# Mutational analysis of a nanobody designed against a DUF433 protein

The target is a bacterial DUF433 domain-containing protein, and the sequence used may cover just one domain of it.

Target sequence: MAANRISRNPAILGGKPCITGTRIPVTTILEMLEDGLFFDDIVRDYYPQLSAADIKACLEYAKTVADDV

Starting nanobody (VHH, 120 residues): QVQLVESGGGLVQAGGSLRLSCAASGSTSNILEYGWYRQAPGKQRELVAAIFSDGGIEYGDFVKGRFTISRGNAKNTVYLQMNSLSVEDTAVYYCAAIVRLPSGKILGYWGQGTQVTVSS

The two are predicted to dock like this:
């Protein structure tokens, strides 16, 4: 069910991909990971409402986009 | 570089109201969002409300229309109006901010928290 964890809504940030049920962009999560944060760091220190599955979904979304090129 | 100071907590009877305030100071020019979180003893910290730089707002599911997040005119103060309080709302309430630095790095800041106690 990974497809349901990332969604686009034109009313939210112009339709940027976000974690479903939030206004948290996939790109924000990817930038935190790029800085070397672990999943637990992101949940503990930034977004306690998220789960590891939400963060994994951001990575899966990025992988899907990269594979489509 | 951002300091957050909460105020407005205290003891209130069930059915009552409180207004929490959070004053932000320091390097506040590129805040992506402010948030209110809460943590009761033995529970995980959970989202109460968030307000984003584009004006978007999110609430935790348990809020059910009872709470309202807003920003002050200068945008350095964030408020949480809490109505129809119940014992289950007893917790320490934390103000939080997510900031993007010019380098692109994203940092999170938390206040020290303010206690809200709802008596029956």
């Amino acid at each position: 069910m990974a497809a349901n964890r990332i969604s686009r809504n034109p009313a939210i940030l112009g339709g940027k991909p976000c974690i479903t049920g939030t206004r948290i962009p996939v790109t924000t999560i990817l930038e935190m990971l790029e800085d070397g944060l672990f999943f637990d760091d992101i949940v503990r220190d930034y977004y306690p409402q998220l789960s590891a599955a939400d963060i994994k979904a951001c990575l899966e979304y990025a992988k899907t986009v990269a594979d489509d090129v | 570089q951002v300091q957050l100071v909460e105020s407005g907590g205290g003891l209130v009877q069930a059915g009552g109201s409180l207004r929490l305030s959070c004053a932000a100071s320091g390097s506040t020019s590129n805040i992506l969002e402010y948030g209110w979180y809460r943590q009761a003893p033995g529970k995980q910290r959970e989202l109460v409300a968030a307000i984003f730089s584009d004006g978007g707002i999110e609430y935790g599911d348990f809020v059910k229309g009872r709470f309202t997040i807003s920003r002050g005119n200068a945008k350095n103060t964030v408020y949480l109006q809490m109505n129809s309080l119940s014992v289950e709302d007893t917790a320490v309430y934390y103000c939080a901010a997510i900031v993007r630095l010019p380098s692109g790095k994203i940092l999170g800041y938390w206040g020290q928290g303010t206690q809200v106690t709802v008596s029956s």

The site on the target combines helical residues (Thr28, Glu31, Met32, Asp35 and Arg44 to Tyr46) with loop residues (Leu13, Gly21 to Arg23 and Tyr47 to Gln49). Numbering is sequential along each chain and follows no antibody scheme.

All structures and binding effects described here come from computation, not experiment. Every mutation is in the binder, and each mutant is made from and compared with the incumbent, the best design so far. The first incumbent is the starting nanobody, which cannot be placed on the target with confidence.

## 1. Gly56Glu and Ile106Lys

With the incumbent as the baseline, Gly56Glu and Ile106Lys together lower predicted affinity. They add a negative charge to CDR2 and a positive one to CDR3. Neither design has a reliable pose, so contacts cannot explain the loss, and the pair is dropped.

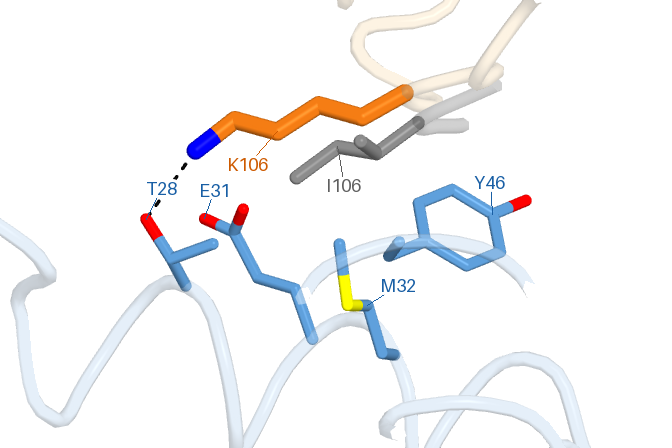
Ile106Lys, with the old side chain in gray, the new one in orange, and target Thr28, Glu31, Met32 and Tyr46 in blue. These views use one predicted model apiece and draw its polar contacts as dashes; only those that persist from model to model count as bonds in the text.

## 2. Lys105Val

Relative to the incumbent, Lys105Val is predicted to make the nanobody a poorer binder. A flexible, charged CDR3 side chain becomes short and hydrophobic. The binding mode remains uncertain, leaving the cause unknown, and lysine stays.

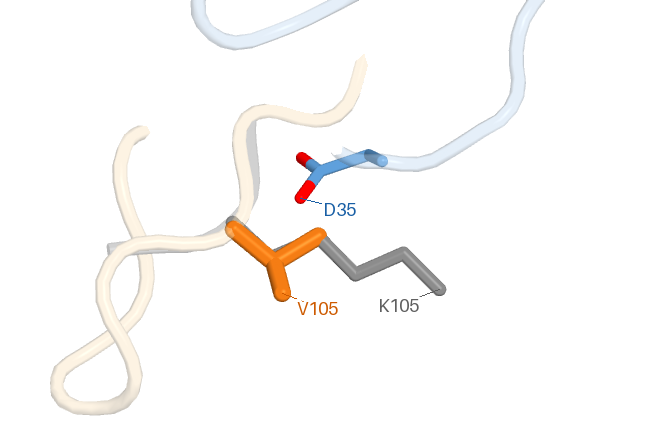
Lys105Val, shown with target Asp35.

## 3. Glu33Leu

With Glu33Leu in place, the nanobody is expected to bind the target less well. Leucine removes both charge and side-chain hydrogen bonding from this CDR1 position, although no dependable pose links either to the decline. Glutamate is retained.

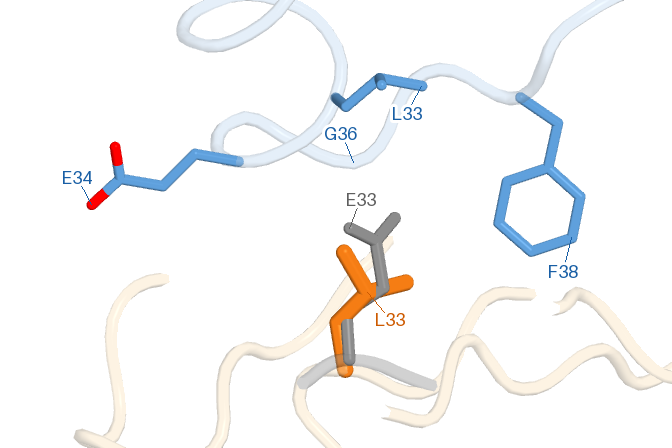
Glu33Leu with target Leu33, Glu34, Gly36 and Phe38, the old binder superposed on the new pose.

## 4. Glu58His

Against the incumbent baseline, Glu58His lowers computed affinity. A CDR2 carboxylate gives way to a mostly neutral ring. The charge may matter, but the modelled complexes are too uncertain to show how, and the mutant is discarded.

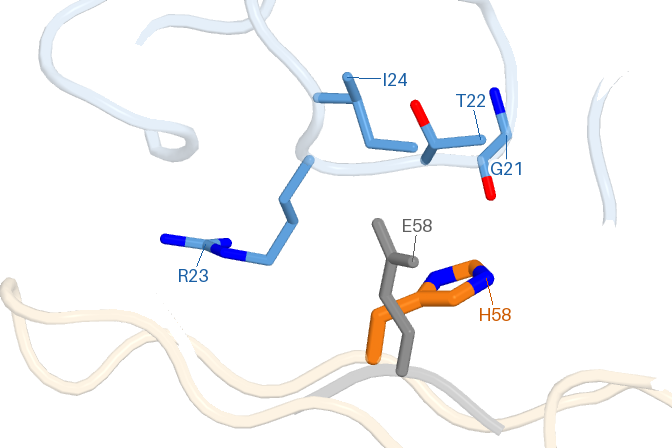
Glu58His, shown with target Gly21, Thr22, Arg23 and Ile24.

## 5. Glu33Phe and Arg100Asn

Compared with the incumbent, Glu33Phe with Arg100Asn gives a poorer predicted binder, and neither is kept. CDR1 trades an acid for an aromatic ring while CDR3 loses a positive charge. The result echoes the earlier hydrophobic replacement of Glu33, but there are no trustworthy contacts and either mutation could be responsible.

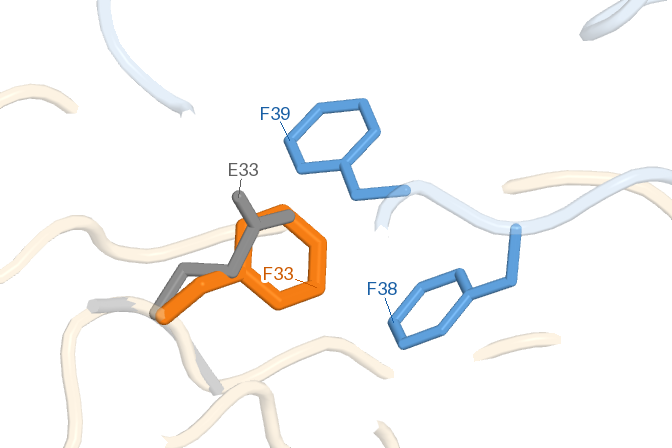
Glu33Phe with target Phe38 and Phe39, the old binder superposed on the new pose.

## 6. Phe52Leu and Gly108Asp

Carrying Phe52Leu and Gly108Asp, the nanobody is predicted to bind less well. CDR2 loses an aromatic ring, and a flexible CDR3 glycine becomes acidic. The interface is still unresolved and offers no explanation. The starting design remains the incumbent.

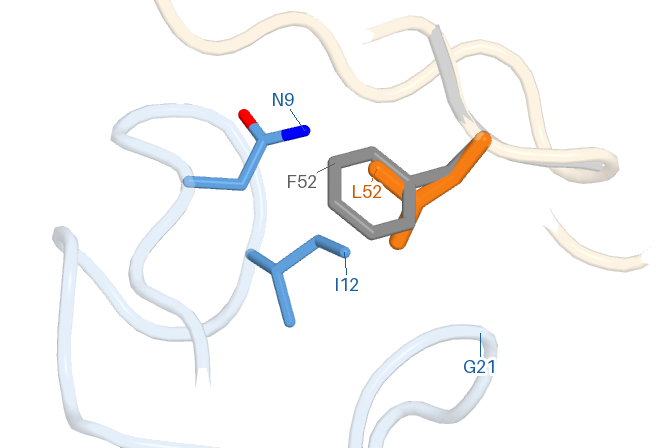
Phe52Leu with target Asn9, Ile12 and Gly21, the old binder superposed on the new pose.

## 7. Ile106Leu and Leu107Met

Taking the incumbent as the baseline, Ile106Leu and Leu107Met raise predicted affinity. Both CDR3 mutations change shape while preserving hydrophobicity, and a well-defined pose now emerges. Leu106 rests against target Met32 and forms a backbone hydrogen bond with target Tyr46, which Met107 only grazes.

Moving the branch point of residue 106 away from the backbone may improve its fit to the nonpolar methionine, but the comparison does not separate the two mutations. Both are carried forward.

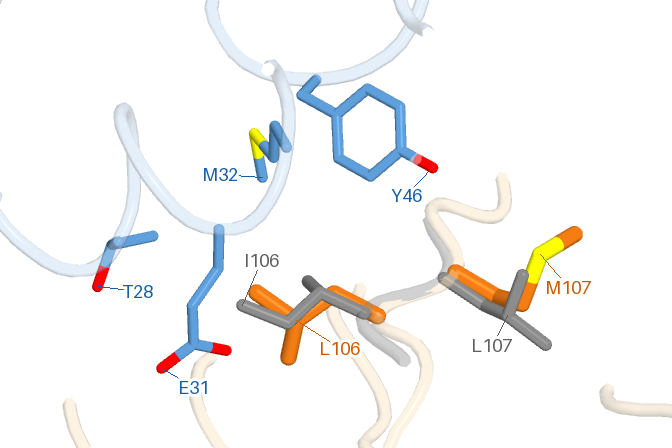
Ile106Leu and Leu107Met, shown with target Thr28, Glu31, Met32 and Tyr46.

## 8. Phe52Glu

Relative to the incumbent, Phe52Glu makes the nanobody a far poorer predicted binder. In CDR2, Phe52 lies against target Arg23, whereas the mutant has no settled pose. Although glutamate might seem a natural partner for arginine, this position probably needs the broad, flat surface of a ring. Phenylalanine stays.

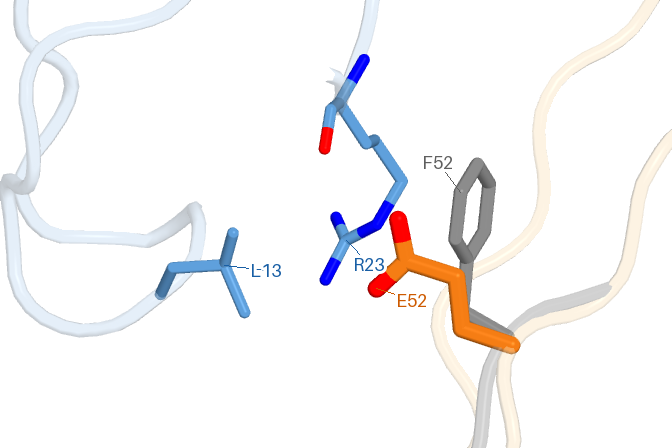
Phe52Glu with target Leu13 and Arg23, the mutant superposed on the earlier pose.

## 9. Asp54Thr and Glu58Lys

With Asp54Thr and Glu58Lys in place, the nanobody is expected to bind much more weakly. In the incumbent's CDR2, Asp54 forms a salt bridge with target Arg23, while Glu58 contacts target Thr22 and hydrogen-bonds to the Arg23 backbone. The mutant cannot be placed reliably. Removing both acids and adding a positive charge near the arginine plausibly turns attraction into repulsion. Neither mutation is kept.

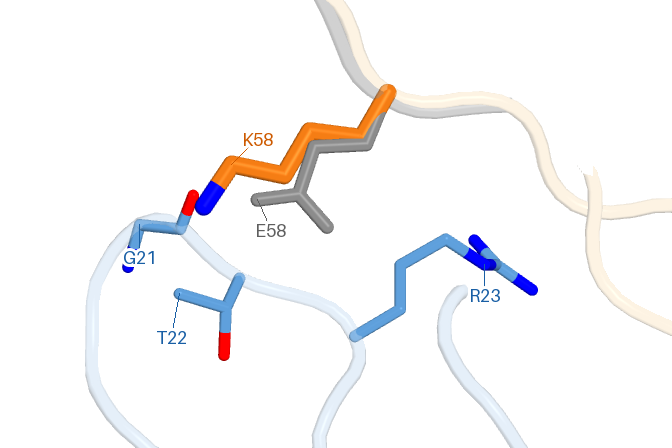
Glu58Lys with target Gly21, Thr22 and Arg23, the mutant superposed on the earlier pose.

## 10. Gly108Pro

Against the incumbent baseline, Gly108Pro greatly raises computed affinity. The CDR3 glycine scarcely reaches target Asp45 and Tyr46, whereas proline packs against both. Its ring supplies nonpolar surface suited to a tyrosine, and its restricted backbone may also hold the loop in a binding conformation. This mutant becomes the incumbent.

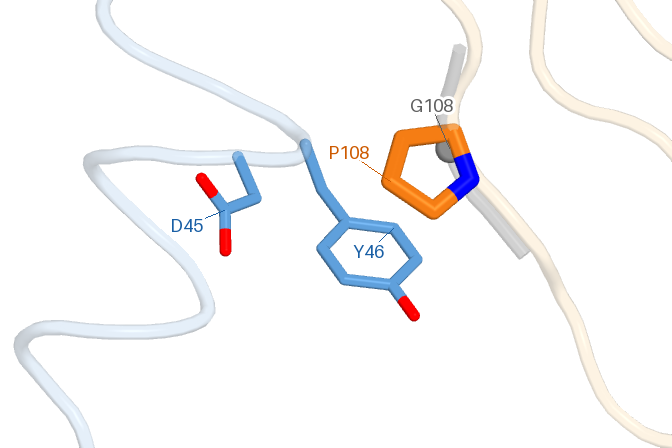
Gly108Pro, shown with target Asp45 and Tyr46.

## 11. Asp54Phe and Pro108Val

Compared with the incumbent, Asp54Phe with Pro108Val gives a far poorer predicted binder, with no dependable pose. Phenylalanine cannot reproduce the salt bridge to target Arg23, and valine lacks the rigid ring that meets target Asp45 and Tyr46. Either loss could account for the decline, and both mutations are dropped.

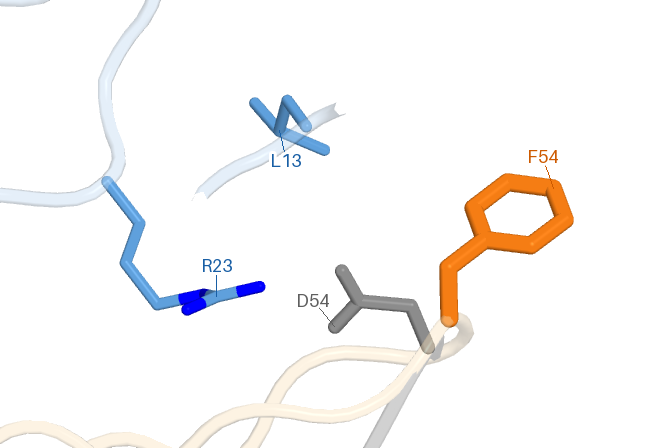
Asp54Phe with target Leu13 and Arg23, the mutant superposed on the earlier pose.

## 12. Met107Leu

With the reversion Met107Leu in place, the nanobody is predicted to bind much less well. Leucine sits against target Tyr46, which methionine only brushes, so the contacts do not explain the loss. The unbranched methionine may better accommodate the conformation of CDR3, and it is retained.

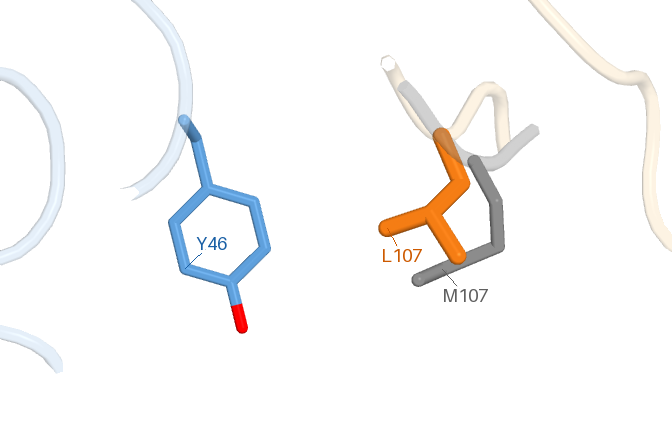
Met107Leu with target Tyr46, the old binder superposed on the new pose.

## 13. Met107Leu and Pro108Gly

With the incumbent as the baseline, Met107Leu and Pro108Gly sharply lower predicted affinity. Residue 107 makes only glancing contact with target Tyr46 before and after. Glycine loses proline's contact with target Asp45 and hardly reaches Tyr46. That lost packing probably contributes, although Met107Leu is already costly alone. The incumbent stands.

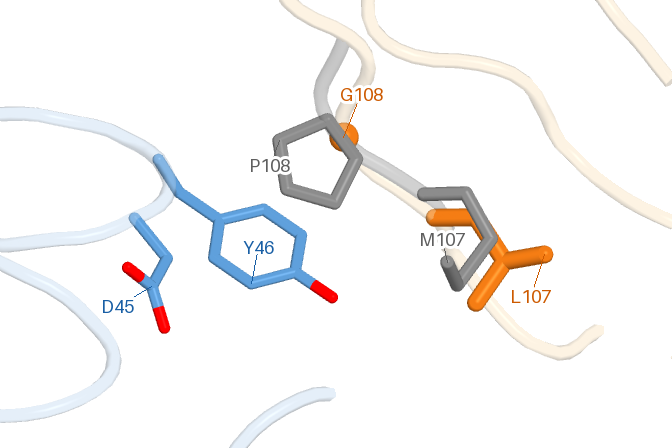
Pro108Gly and Met107Leu, shown with target Asp45 and Tyr46.

## 14. Arg100Ile and Lys105Ala

Relative to the incumbent, Arg100Ile and Lys105Ala make the nanobody a much poorer predicted binder. Beforehand, Arg100 forms a salt bridge with target Glu31 and Lys105 lightly touches target Asp35; afterwards, the pose is uncertain. Stripping positive charge from CDR3 probably weakens its attraction to this acidic helix, though the share of each mutation is unknown. Both are discarded.

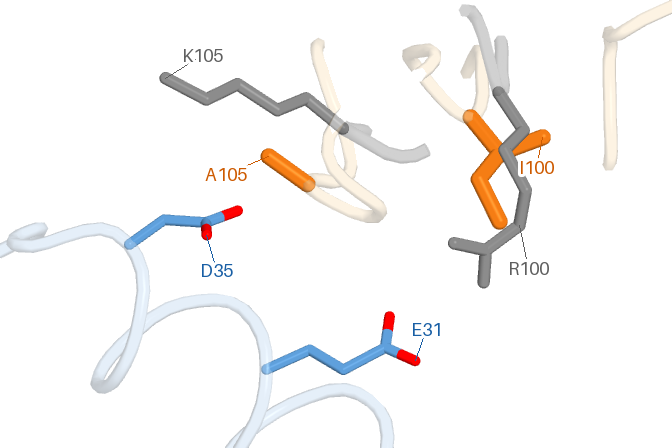
Lys105Ala and Arg100Ile with target Glu31 and Asp35, the mutant superposed on the earlier pose.

## 15. Glu58Asp and Val99Arg

Carrying Glu58Asp and Val99Arg, the nanobody is expected to bind better. Asp58 preserves the contact with target Thr22 and the hydrogen bond to the Arg23 backbone, and now also packs against Arg23. In CDR3, neither valine nor arginine at position 99 touches the target consistently.

The shorter acid may let CDR2 sit closer to the target loop, but an indirect effect of Arg99 cannot be excluded. Both mutations enter the incumbent.

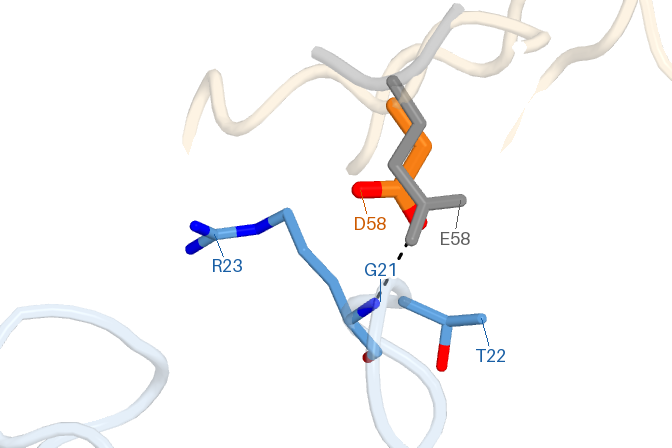
Glu58Asp, shown with target Gly21, Thr22 and Arg23.

## 16. Arg100Phe

Against the incumbent baseline, Arg100Phe lowers computed affinity. The salt bridge to target Glu31 is replaced by a marginal contact with the same residue. This single mutation suggests that bulk cannot substitute for positive charge opposite the carboxylate. Arginine stays.

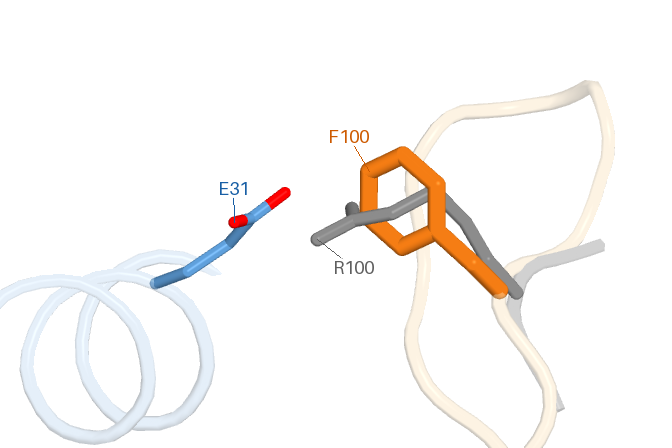
Arg100Phe, shown with target Glu31.

## 17. Ile98Met and Leu106Val

Compared with the incumbent, Ile98Met with Leu106Val yields a far poorer predicted binder. In CDR3, Met98 lies against target Tyr46 and Tyr47, as isoleucine does. Val106 keeps the backbone hydrogen bond to Tyr46 but leans on that tyrosine instead of target Met32. The binder's framework Trp110 also loses its packing against target Asp45.

Valine may be too short to reach Met32, although Met98 could also disturb the fit. Neither mutation is kept.

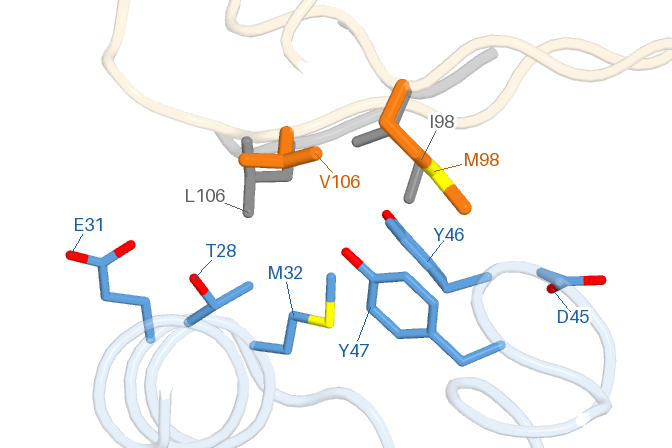
Leu106Val and Ile98Met, shown with target Thr28, Glu31, Met32, Asp45, Tyr46 and Tyr47.

## 18. Asp58Tyr and Leu106Asn

With Asp58Tyr and Leu106Asn in place, the nanobody is predicted to bind much more weakly, and its placement becomes unreliable. A bulky ring replaces the small acid beside target Thr22 and Arg23, and a polar amide replaces the leucine against target Met32. Either change could disrupt the interface, and the incumbent is unchanged.

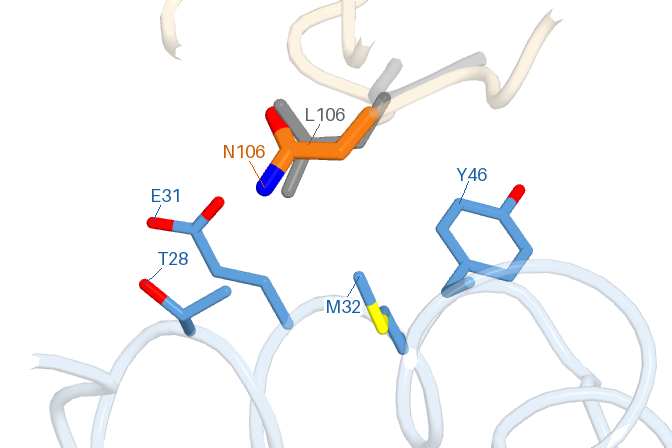
Leu106Asn with target Thr28, Glu31, Met32 and Tyr46, the mutant superposed on the earlier pose.

## The resulting design and the target's preferences

The best design overall is mutant 15, which carries Glu58Asp, Val99Arg, Ile106Leu, Leu107Met and Gly108Pro. It is predicted to bind far better than the starting nanobody, and its interface is modelled with confidence.

Final sequence: QVQLVESGGGLVQAGGSLRLSCAASGSTSNILEYGWYRQAPGKQRELVAAIFSDGGIDYGDFVKGRFTISRGNAKNTVYLQMNSLSVEDTAVYYCAAIRRLPSGKLMPYWGQGTQVTVSS

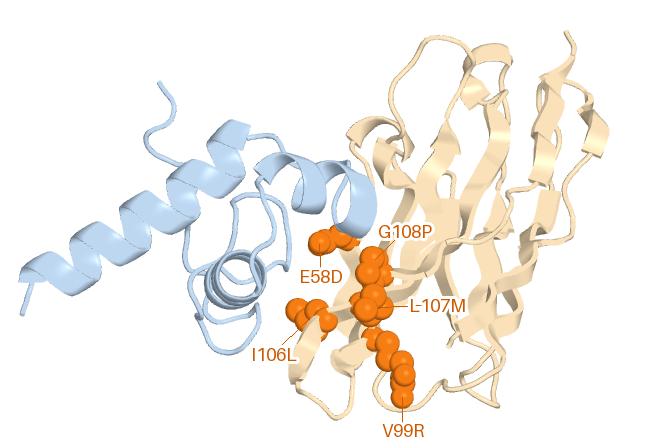
The final complex, with the target in pale blue, the binder in pale orange and the side chains that differ from the start as orange spheres.

Around target Arg23, the predictions favor an aromatic and acidic CDR2: Phe52 for packing, Asp54 for the salt bridge, and an acid at position 58 to hydrogen-bond with the target backbone. Aspartate fares best at 58, although it is tested only alongside Val99Arg. Opposite target Glu31, they favor a positive charge, supplied by binder Arg100.

Across target Met32 and Asp45 to Tyr47, they favor nonpolar CDR3 residues of particular shapes: Ile98 against the tyrosines, Leu106 reaching Met32, and Pro108 against Asp45 and Tyr46. Single mutations strongly support proline over glycine at 108 and methionine over leucine at 107, despite the methionine's minimal contact. The evidence at 98 and 106 comes from paired mutations.

Binder Glu33 adds a hydrogen bond to target Tyr47, and the framework completes the interface. Binder Tyr37 meets target Pro48 and hydrogen-bonds to Gln49, binder Arg45 and Leu47 contact those two residues respectively, and binder Trp110 rests against target Asp45 and Pro48 while hydrogen-bonding to the Asp45 backbone. These framework positions are not varied, so their tolerance is unknown.

The predictions argue against removing the charges that complement target Arg23 and Glu31, exchanging the binder's Phe52 ring for an acid, or making position 106 short or polar. They also caution against treating hydrophobic side chains as interchangeable in CDR3, where even a conservative substitution can carry a large predicted cost.